User: The binder, a two-helix minibinder, covers a stretch of loops, strands and helices on COL6A from Mytilus edulis.

Target: MYFADVVFLIDTSSSISQTQFQHSIDFVYNITNFLRIGTQDIQVSVVLYDKKPIGVFDFDTYITKQSLLNAIKHIHKGIGASTNTAKALDYSRALFNLQNGSRSNAEKVVVTLTDGDSDDRISTKHAAELLRNNNVTVYGVGVGDFTHGSEIFDIAGKSANVYTVGGFDYICNLVPIMVPVLGE

Starting binder: MTPEERAELRSRLERRQEDLFAQLAAARKSGGPDAERRIRRIYDAIFEVQRAFAEIQIEERRDQ

Backbone model:
Amino acid sequence: MYFADVVFLIDTSSSISQTQFQHSIDFVYNITNFLRIGTQDIQVSVVLYDKKPIGVFDFDTYITKQSLLNAIKHIHKGIGASTNTAKALDYSRALFNLQNGSRSNAEKVVVTLTDGDSDDRISTKHAAELLRNNNVTVYGVGVGDFTHGSEIFDIAGKSANVYTVGGFDYICNLVPIMVPVLGE
Amino acid sequence: MTPEERAELRSRLERRQEDLFAQLAAARKSGGPDAERRIRRIYDAIFEVQRAFAEIQIEERRDQ
Repeated sequence: MYFADVVFLIDTSSSISQTQFQHSIDFVYNITNFLRIGTQDIQVSVVLYDKKPIGVFDFDTYITKQSLLNAIKHIHKGIGASTNTAKALDYSRALFNLQNGSRSNAEKVVVTLTDGDSDDRISTKHAAELLRNNNVTVYGVGVGDFTHGSEIFDIAGKSANVYTVGGFDYICNLVPIMVPVLGE
Repeated sequence: MTPEERAELRSRLERRQEDLFAQLAAARKSGGPDAERRIRRIYDAIFEVQRAFAEIQIEERRDQ
């Protein structure tokens, strides 16, 4: 049986429009809709980030699929600022504790959605390494132009955990391949 | 598939992904009326590499 605590880190920096943000929310919504949600299955947390992370809800805030999907649907983008991916990754590392509803026997998963490089690549790489050193699986979901030298590979730690599309209007094409990865 | 075969396939997929990203960068730089079609075909190939990675990861989980 597969138990997982999954946190989505959603980039809300100023480069991302309201329409593009909605595509990110649709992506998280559609993945969640196809996952088995519950205290004996998958629990989901969402964090928005620009210059700082903002936790929207913790792993045990919404433990039924219906309540979780409703919460995801109503997430809105603020003004947006710079891109501090390192702080978002550090924040997610702190989320994996019993006080936030993380289960000790669950797989720990971070899915990082971003449209490019962060303000501080060295800090981002270090924060991602700390997650992986704490037995957290880190995925990078990248929208836009990437190369093998891109920061998203530092985030994910290996090529197999990097998922890219050319634009926000294509991000939901990843749903069929990421649902099995996250929940099966 | 054996763990050794999975490792070999993973290595091939990594090299293919690197090559596809290089092709994408080249296609964007060249431009022209066919660039959009070439770029789309390269993204389709990247998607298939990503699908193949996902299949390996799912198989590894089942074997645990």

How should I read the trials?

Model: Every structure and every change in binding is a prediction, not a measurement. Each trial mutates the parent, the best design so far. Y2 and all residues numbered above 100 are the target's; the rest are the binder's.

User: The first trial combines E14→N, R28→N and R61→K. In helix 1, E14 touches S159 and R28 forms a salt bridge with D145. In helix 2, R61 touches Y2 and E184 and hydrogen-bonds to the backbone of P180, V181 and E184. Is the variant stronger or weaker than the parent?

Model: Much weaker, by prediction, with no reliable pose. Asparagine lacks the charge for the salt bridge and lysine offers fewer hydrogen bonds, but the effects can't be separated.

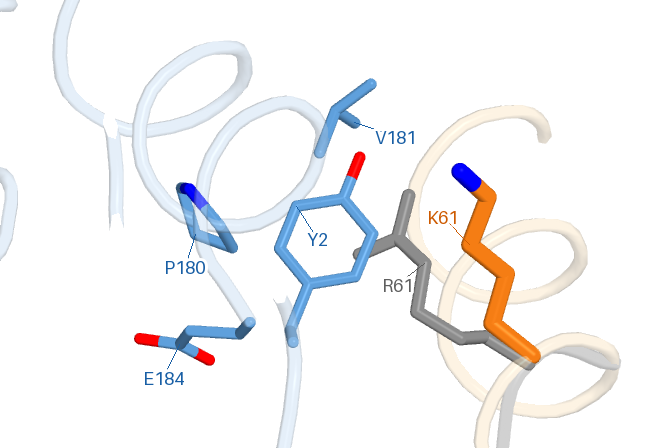
R61→K near Y2, P180, V181 and E184, overlaid on the parent's pose, with the old side chain gray, the new orange and target residues blue. In every panel, a dashed line is a polar contact in that particular model; the text counts only contacts that most of the models share.

User: Q17 touches F153 and hydrogen-bonds to S159. In helix 2, Y43 lies against V165 and G166, while Q50 touches Y163 and hydrogen-bonds to T164. Can I order Q17→Y, Y43→F and Q50→E without losing binding?

Model: No, predicted binding drops sharply, and the binder can't be placed confidently. One possible cause is that glutamate cannot donate hydrogen bonds as glutamine does.

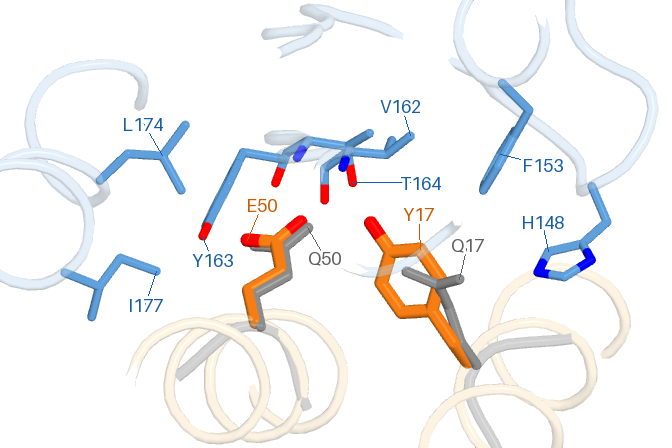
Q50→E and Q17→Y near F153, Y163 and T164, overlaid on the parent's pose.

User: Along helix 2, F53 rests on S159 and A160, Q57 hydrogen-bonds to Y139, and I58 touches P180. With F53→L, Q57→L and I58→L, is binding more or less avid?

Model: Less avid, in the model. L57 touches V181 and L58 touches P180 and E184, but L53 makes no lasting contact. The Y139 bond disappears, as do Q17's contacts and R61's with Y2. The new packing apparently doesn't compensate.

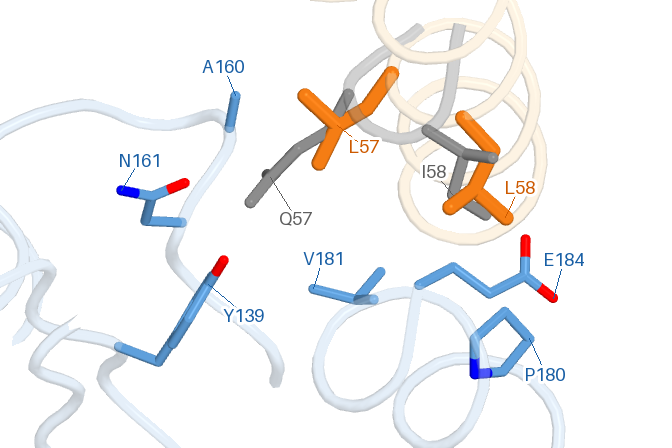
Q57→L and I58→L near Y139, P180, V181 and E184.

User: I46, in helix 2, only grazes T164. Is I46→V stronger or weaker?

Model: Predicted to be weaker. Valine grazes T164 too, so the contacts don't explain it.

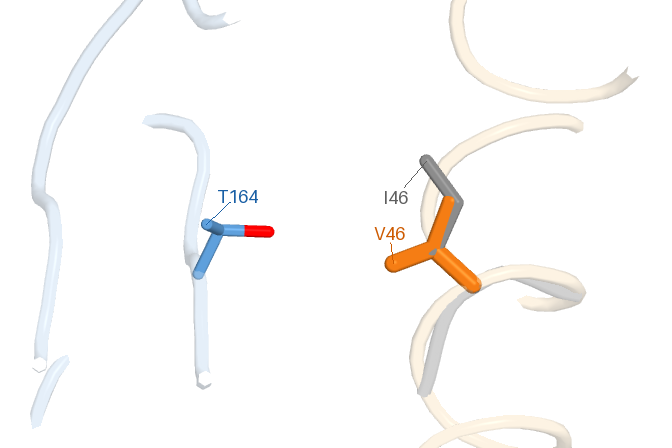
I46→V near T164.

User: Can I safely order F53→L alone, replacing the ring on S159 and A160?

Model: No, computed binding falls steeply, leaving no dependable pose. Leucine may not cover this loop as a flat ring does. Why it fares worse alone than with Q57→L and I58→L is unclear.

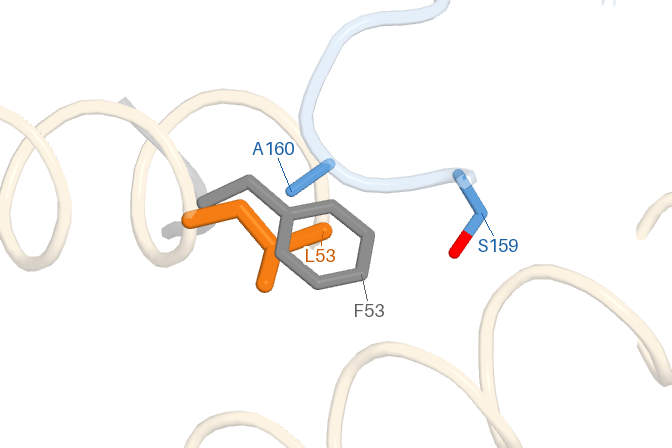
F53→L near S159 and A160.

User: F21, in helix 1, sits against T147 and F153. Does F21→E bind more or less avidly?

Model: Far less avidly, the prediction says, and no clear pose emerges. Trading an aromatic ring for a charge probably suits this largely nonpolar patch poorly.

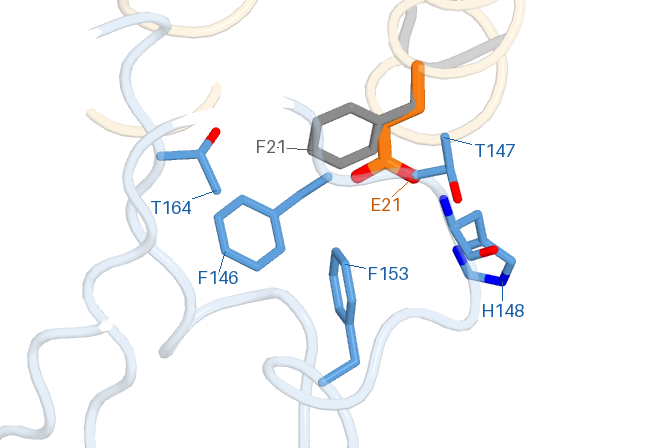
F21→E near F146, T147 and F153.

User: R28 pairs with D145, Y43 touches V165 and G166, and Q50 contacts Y163 and T164. Is the R28→G, Y43→Q, Q50→D variant stronger or weaker?

Model: Much weaker in the model, with its placement uncertain. A positive charge, a ring and a hydrogen-bond donor go together, and any of them could matter.

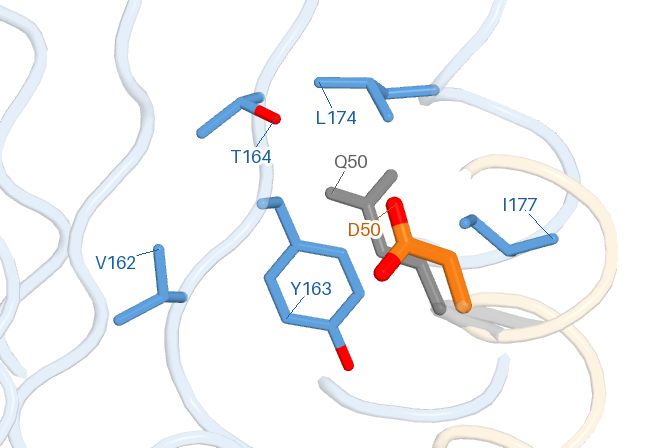
Q50→D near Y163 and T164, overlaid on the parent's pose.

User: E18, in helix 1, touches H148, Q57 bonds to Y139, and R61 bonds to the backbone around V181. Can I order E18→T, Q57→W and R61→M without losing binding?

Model: No, expect a large drop; no convincing pose appears. Methionine cannot supply arginine's hydrogen bonds and tryptophan may crowd the site, though neither is tested alone.

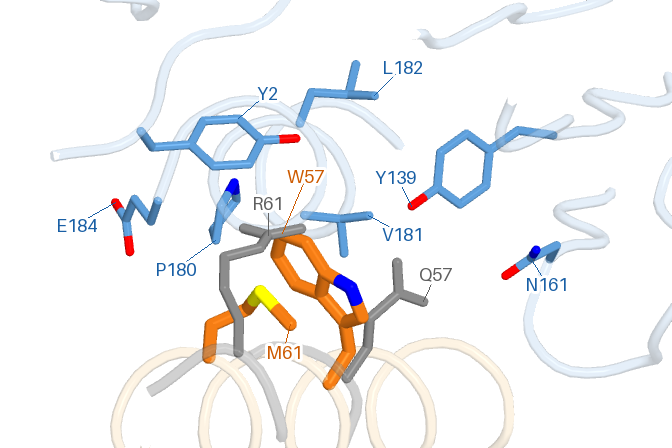
Q57→W and R61→M near Y139, P180 and V181, overlaid on the parent's pose.

User: Y43 lies by G166, Q50 bonds to T164, and R61 bonds around V181. Do Y43→N, Q50→F and R61→F together bind more or less avidly?

Model: Far less avidly, as computed, without a trustworthy pose. Neither phenylalanine can replace those hydrogen bonds, and position 43 loses its ring, so several causes are plausible.

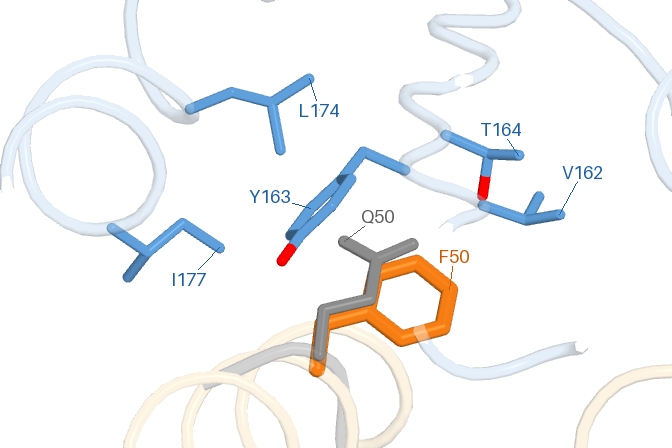
Q50→F near Y163 and T164, overlaid on the parent's pose.

User: E18→R reverses the charge beside H148. Stronger or weaker?

Model: Stronger, by prediction, and it becomes the parent. R18 still touches H148. Its flat guanidinium group may suit the histidine ring, but no new partner explains the gain.

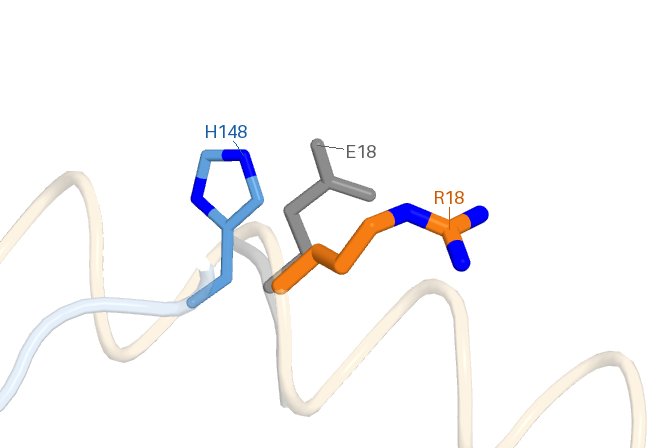
E18→R near H148.

User: S11, in helix 1, has no regular contact with the target. Can I order S11→R without losing binding?

Model: Yes, predicted binding holds about steady. Arginine finds no lasting partner either, which probably explains it. The parent keeps S11.

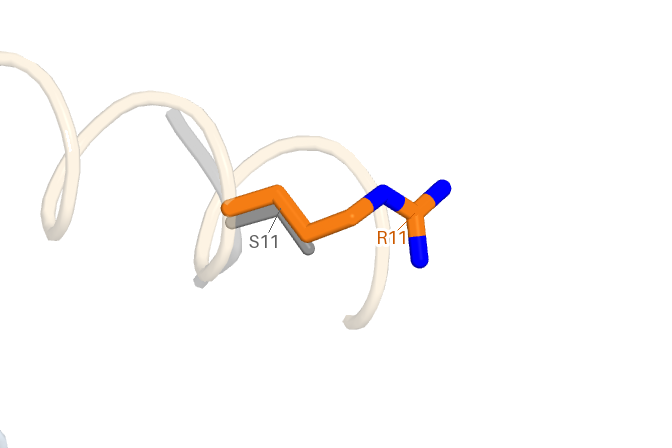
S11→R, with no target residue close enough to draw.

User: E14 now just brushes S159, R28 pairs with D145, and A54 in helix 2 grazes Y163, I177 and V181. Is binding more or less avid with E14→Q, R28→L and A54→V?

Model: Far less avid in the prediction, which settles on no pose. Leucine cannot form the salt bridge, and branched valine may crowd its neighbours; neither cause is isolated.

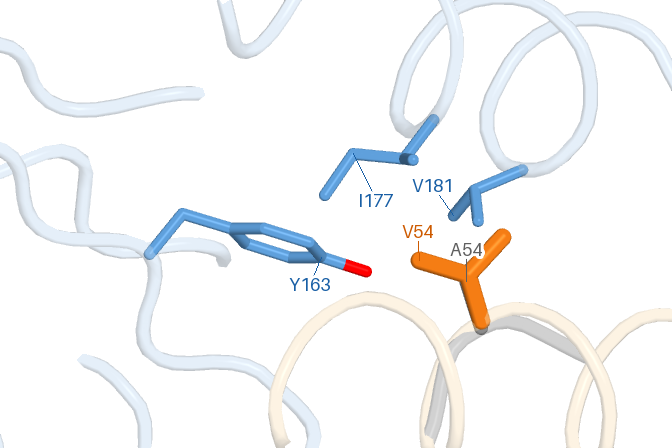
A54→V near Y163, I177 and V181, overlaid on the parent's pose.

User: Q50 touches Y163 and hydrogen-bonds to T164. Is Q50→V alone stronger or weaker?

Model: Much weaker, as modelled, with no credible pose. This isolates position 50, which likely needs glutamine's reach and amide. That fits the variants containing glutamate, aspartate and phenylalanine there too.

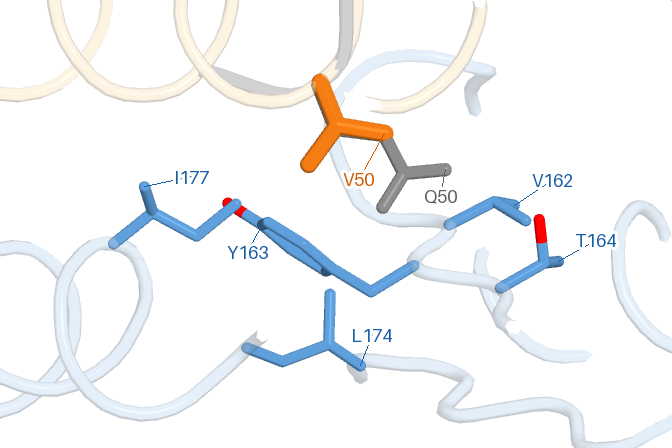
Q50→V near Y163 and T164, overlaid on the parent's pose.

User: I58 rests on P180. Can I order I58→V without losing binding?

Model: Yes, binding is predicted to improve, and this becomes the parent. V58 touches both P180 and V181, and R61 picks up a hydrogen bond to P180's backbone. The smaller side chain may let the helix settle closer.

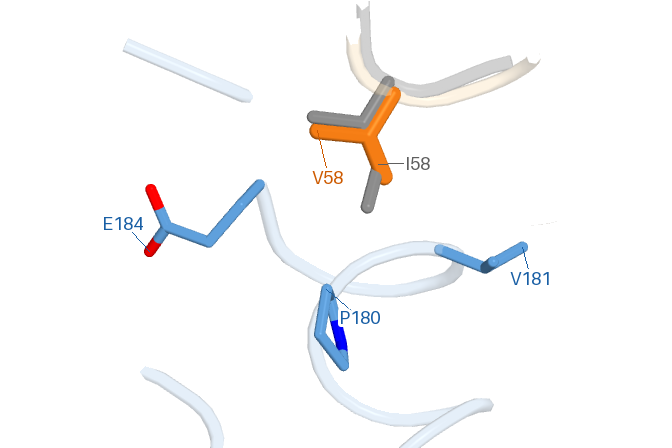
I58→V near P180 and V181.

User: L9, in helix 1, has no steady partner, Q17 contacts F153 and S159, and R28 pairs with D145. Do L9→R, Q17→Y and R28→K bind more or less avidly?

Model: More avidly, by prediction, so all three carry forward. Y17 lies against F153 and S159 and hydrogen-bonds to V162's backbone, K28 keeps the salt bridge, and R9 stays off the target. Y43 loses a bond it had to D145, and V58 loses V181. Y17's reach may help, though the credit is shared. Evidently Q17→Y is tolerable without Y43→F and Q50→E.

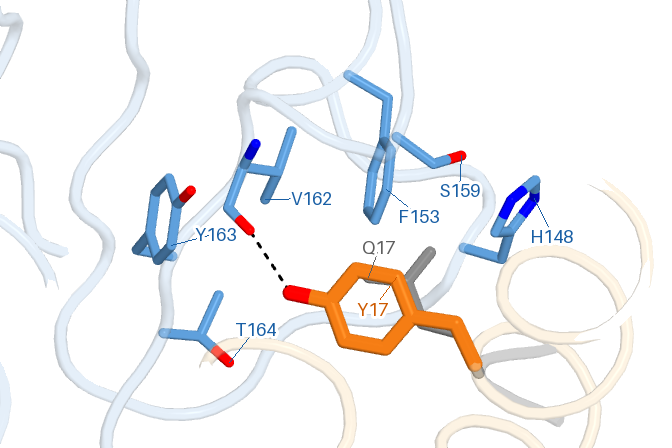
Q17→Y near F153, S159 and V162.

User: E14 brushes S159, Y17 contacts F153, S159 and V162, and A54 grazes Y163, I177 and V181. Is the E14→D, Y17→R, A54→G variant stronger or weaker?

Model: Stronger, as computed, and all three are kept. D14 hydrogen-bonds to H148 and S159. R17 touches F153 and bonds to S159 and the backbones of S159 and V162, while G54 grazes the same neighbours. R10 reaches A160, Y43 regains D145 and Q57 touches V181, though F53 leaves S159. The richer hydrogen bonding plausibly helps, but no single mutation can claim the gain.

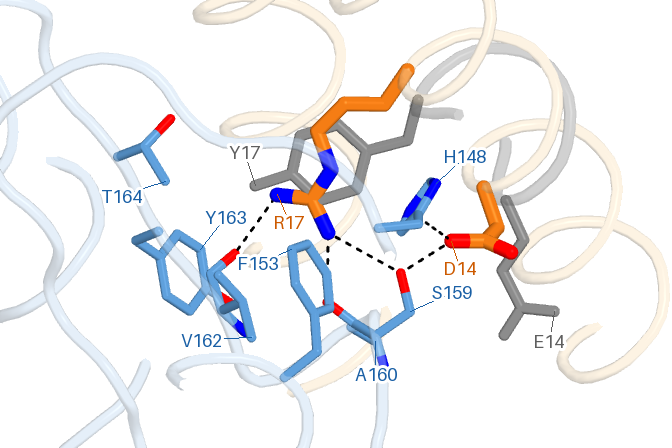
Y17→R and E14→D near H148, F153, S159 and V162.

User: Which design is best overall?

Model: That last one, predicted to bind far better than the start, with a confidently modelled interface. It carries L9→R, E14→D, Q17→R, E18→R, R28→K, A54→G and I58→V.

Final binder: MTPEERAERRSRLDRRRRDLFAQLAAAKKSGGPDAERRIRRIYDAIFEVQRAFGEIQVEERRDQ

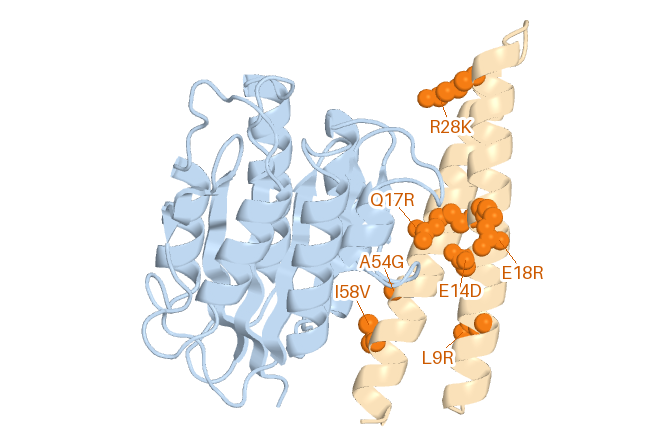
The final complex, with the target pale blue, the binder pale orange and side chains that differ from the start as orange spheres.

User: What does this target want from a binder?

Model: Single mutations give the clearest evidence. The predictions favor aromatic F21 against T147 and F153, aromatic F53 against A160 and Y163, and Q50's amide at T164. They also prefer arginine at 18 beside H148, compact valine at 58 on P180, and isoleucine over valine at 46.

Less directly, they favor D14 and R17 hydrogen-bonding around S159, a positive charge at 28 for D145, a small residue at 54, Y43 by D145 and G166, Q57 at Y139, and R61 on the backbone of P180 and V181. F47 and R51 cover I177 but are untested.

The predictions argue against an acid at 21, leucine at 53, replacing Q50, and combinations that remove the charge at 28 or the arginine at 61.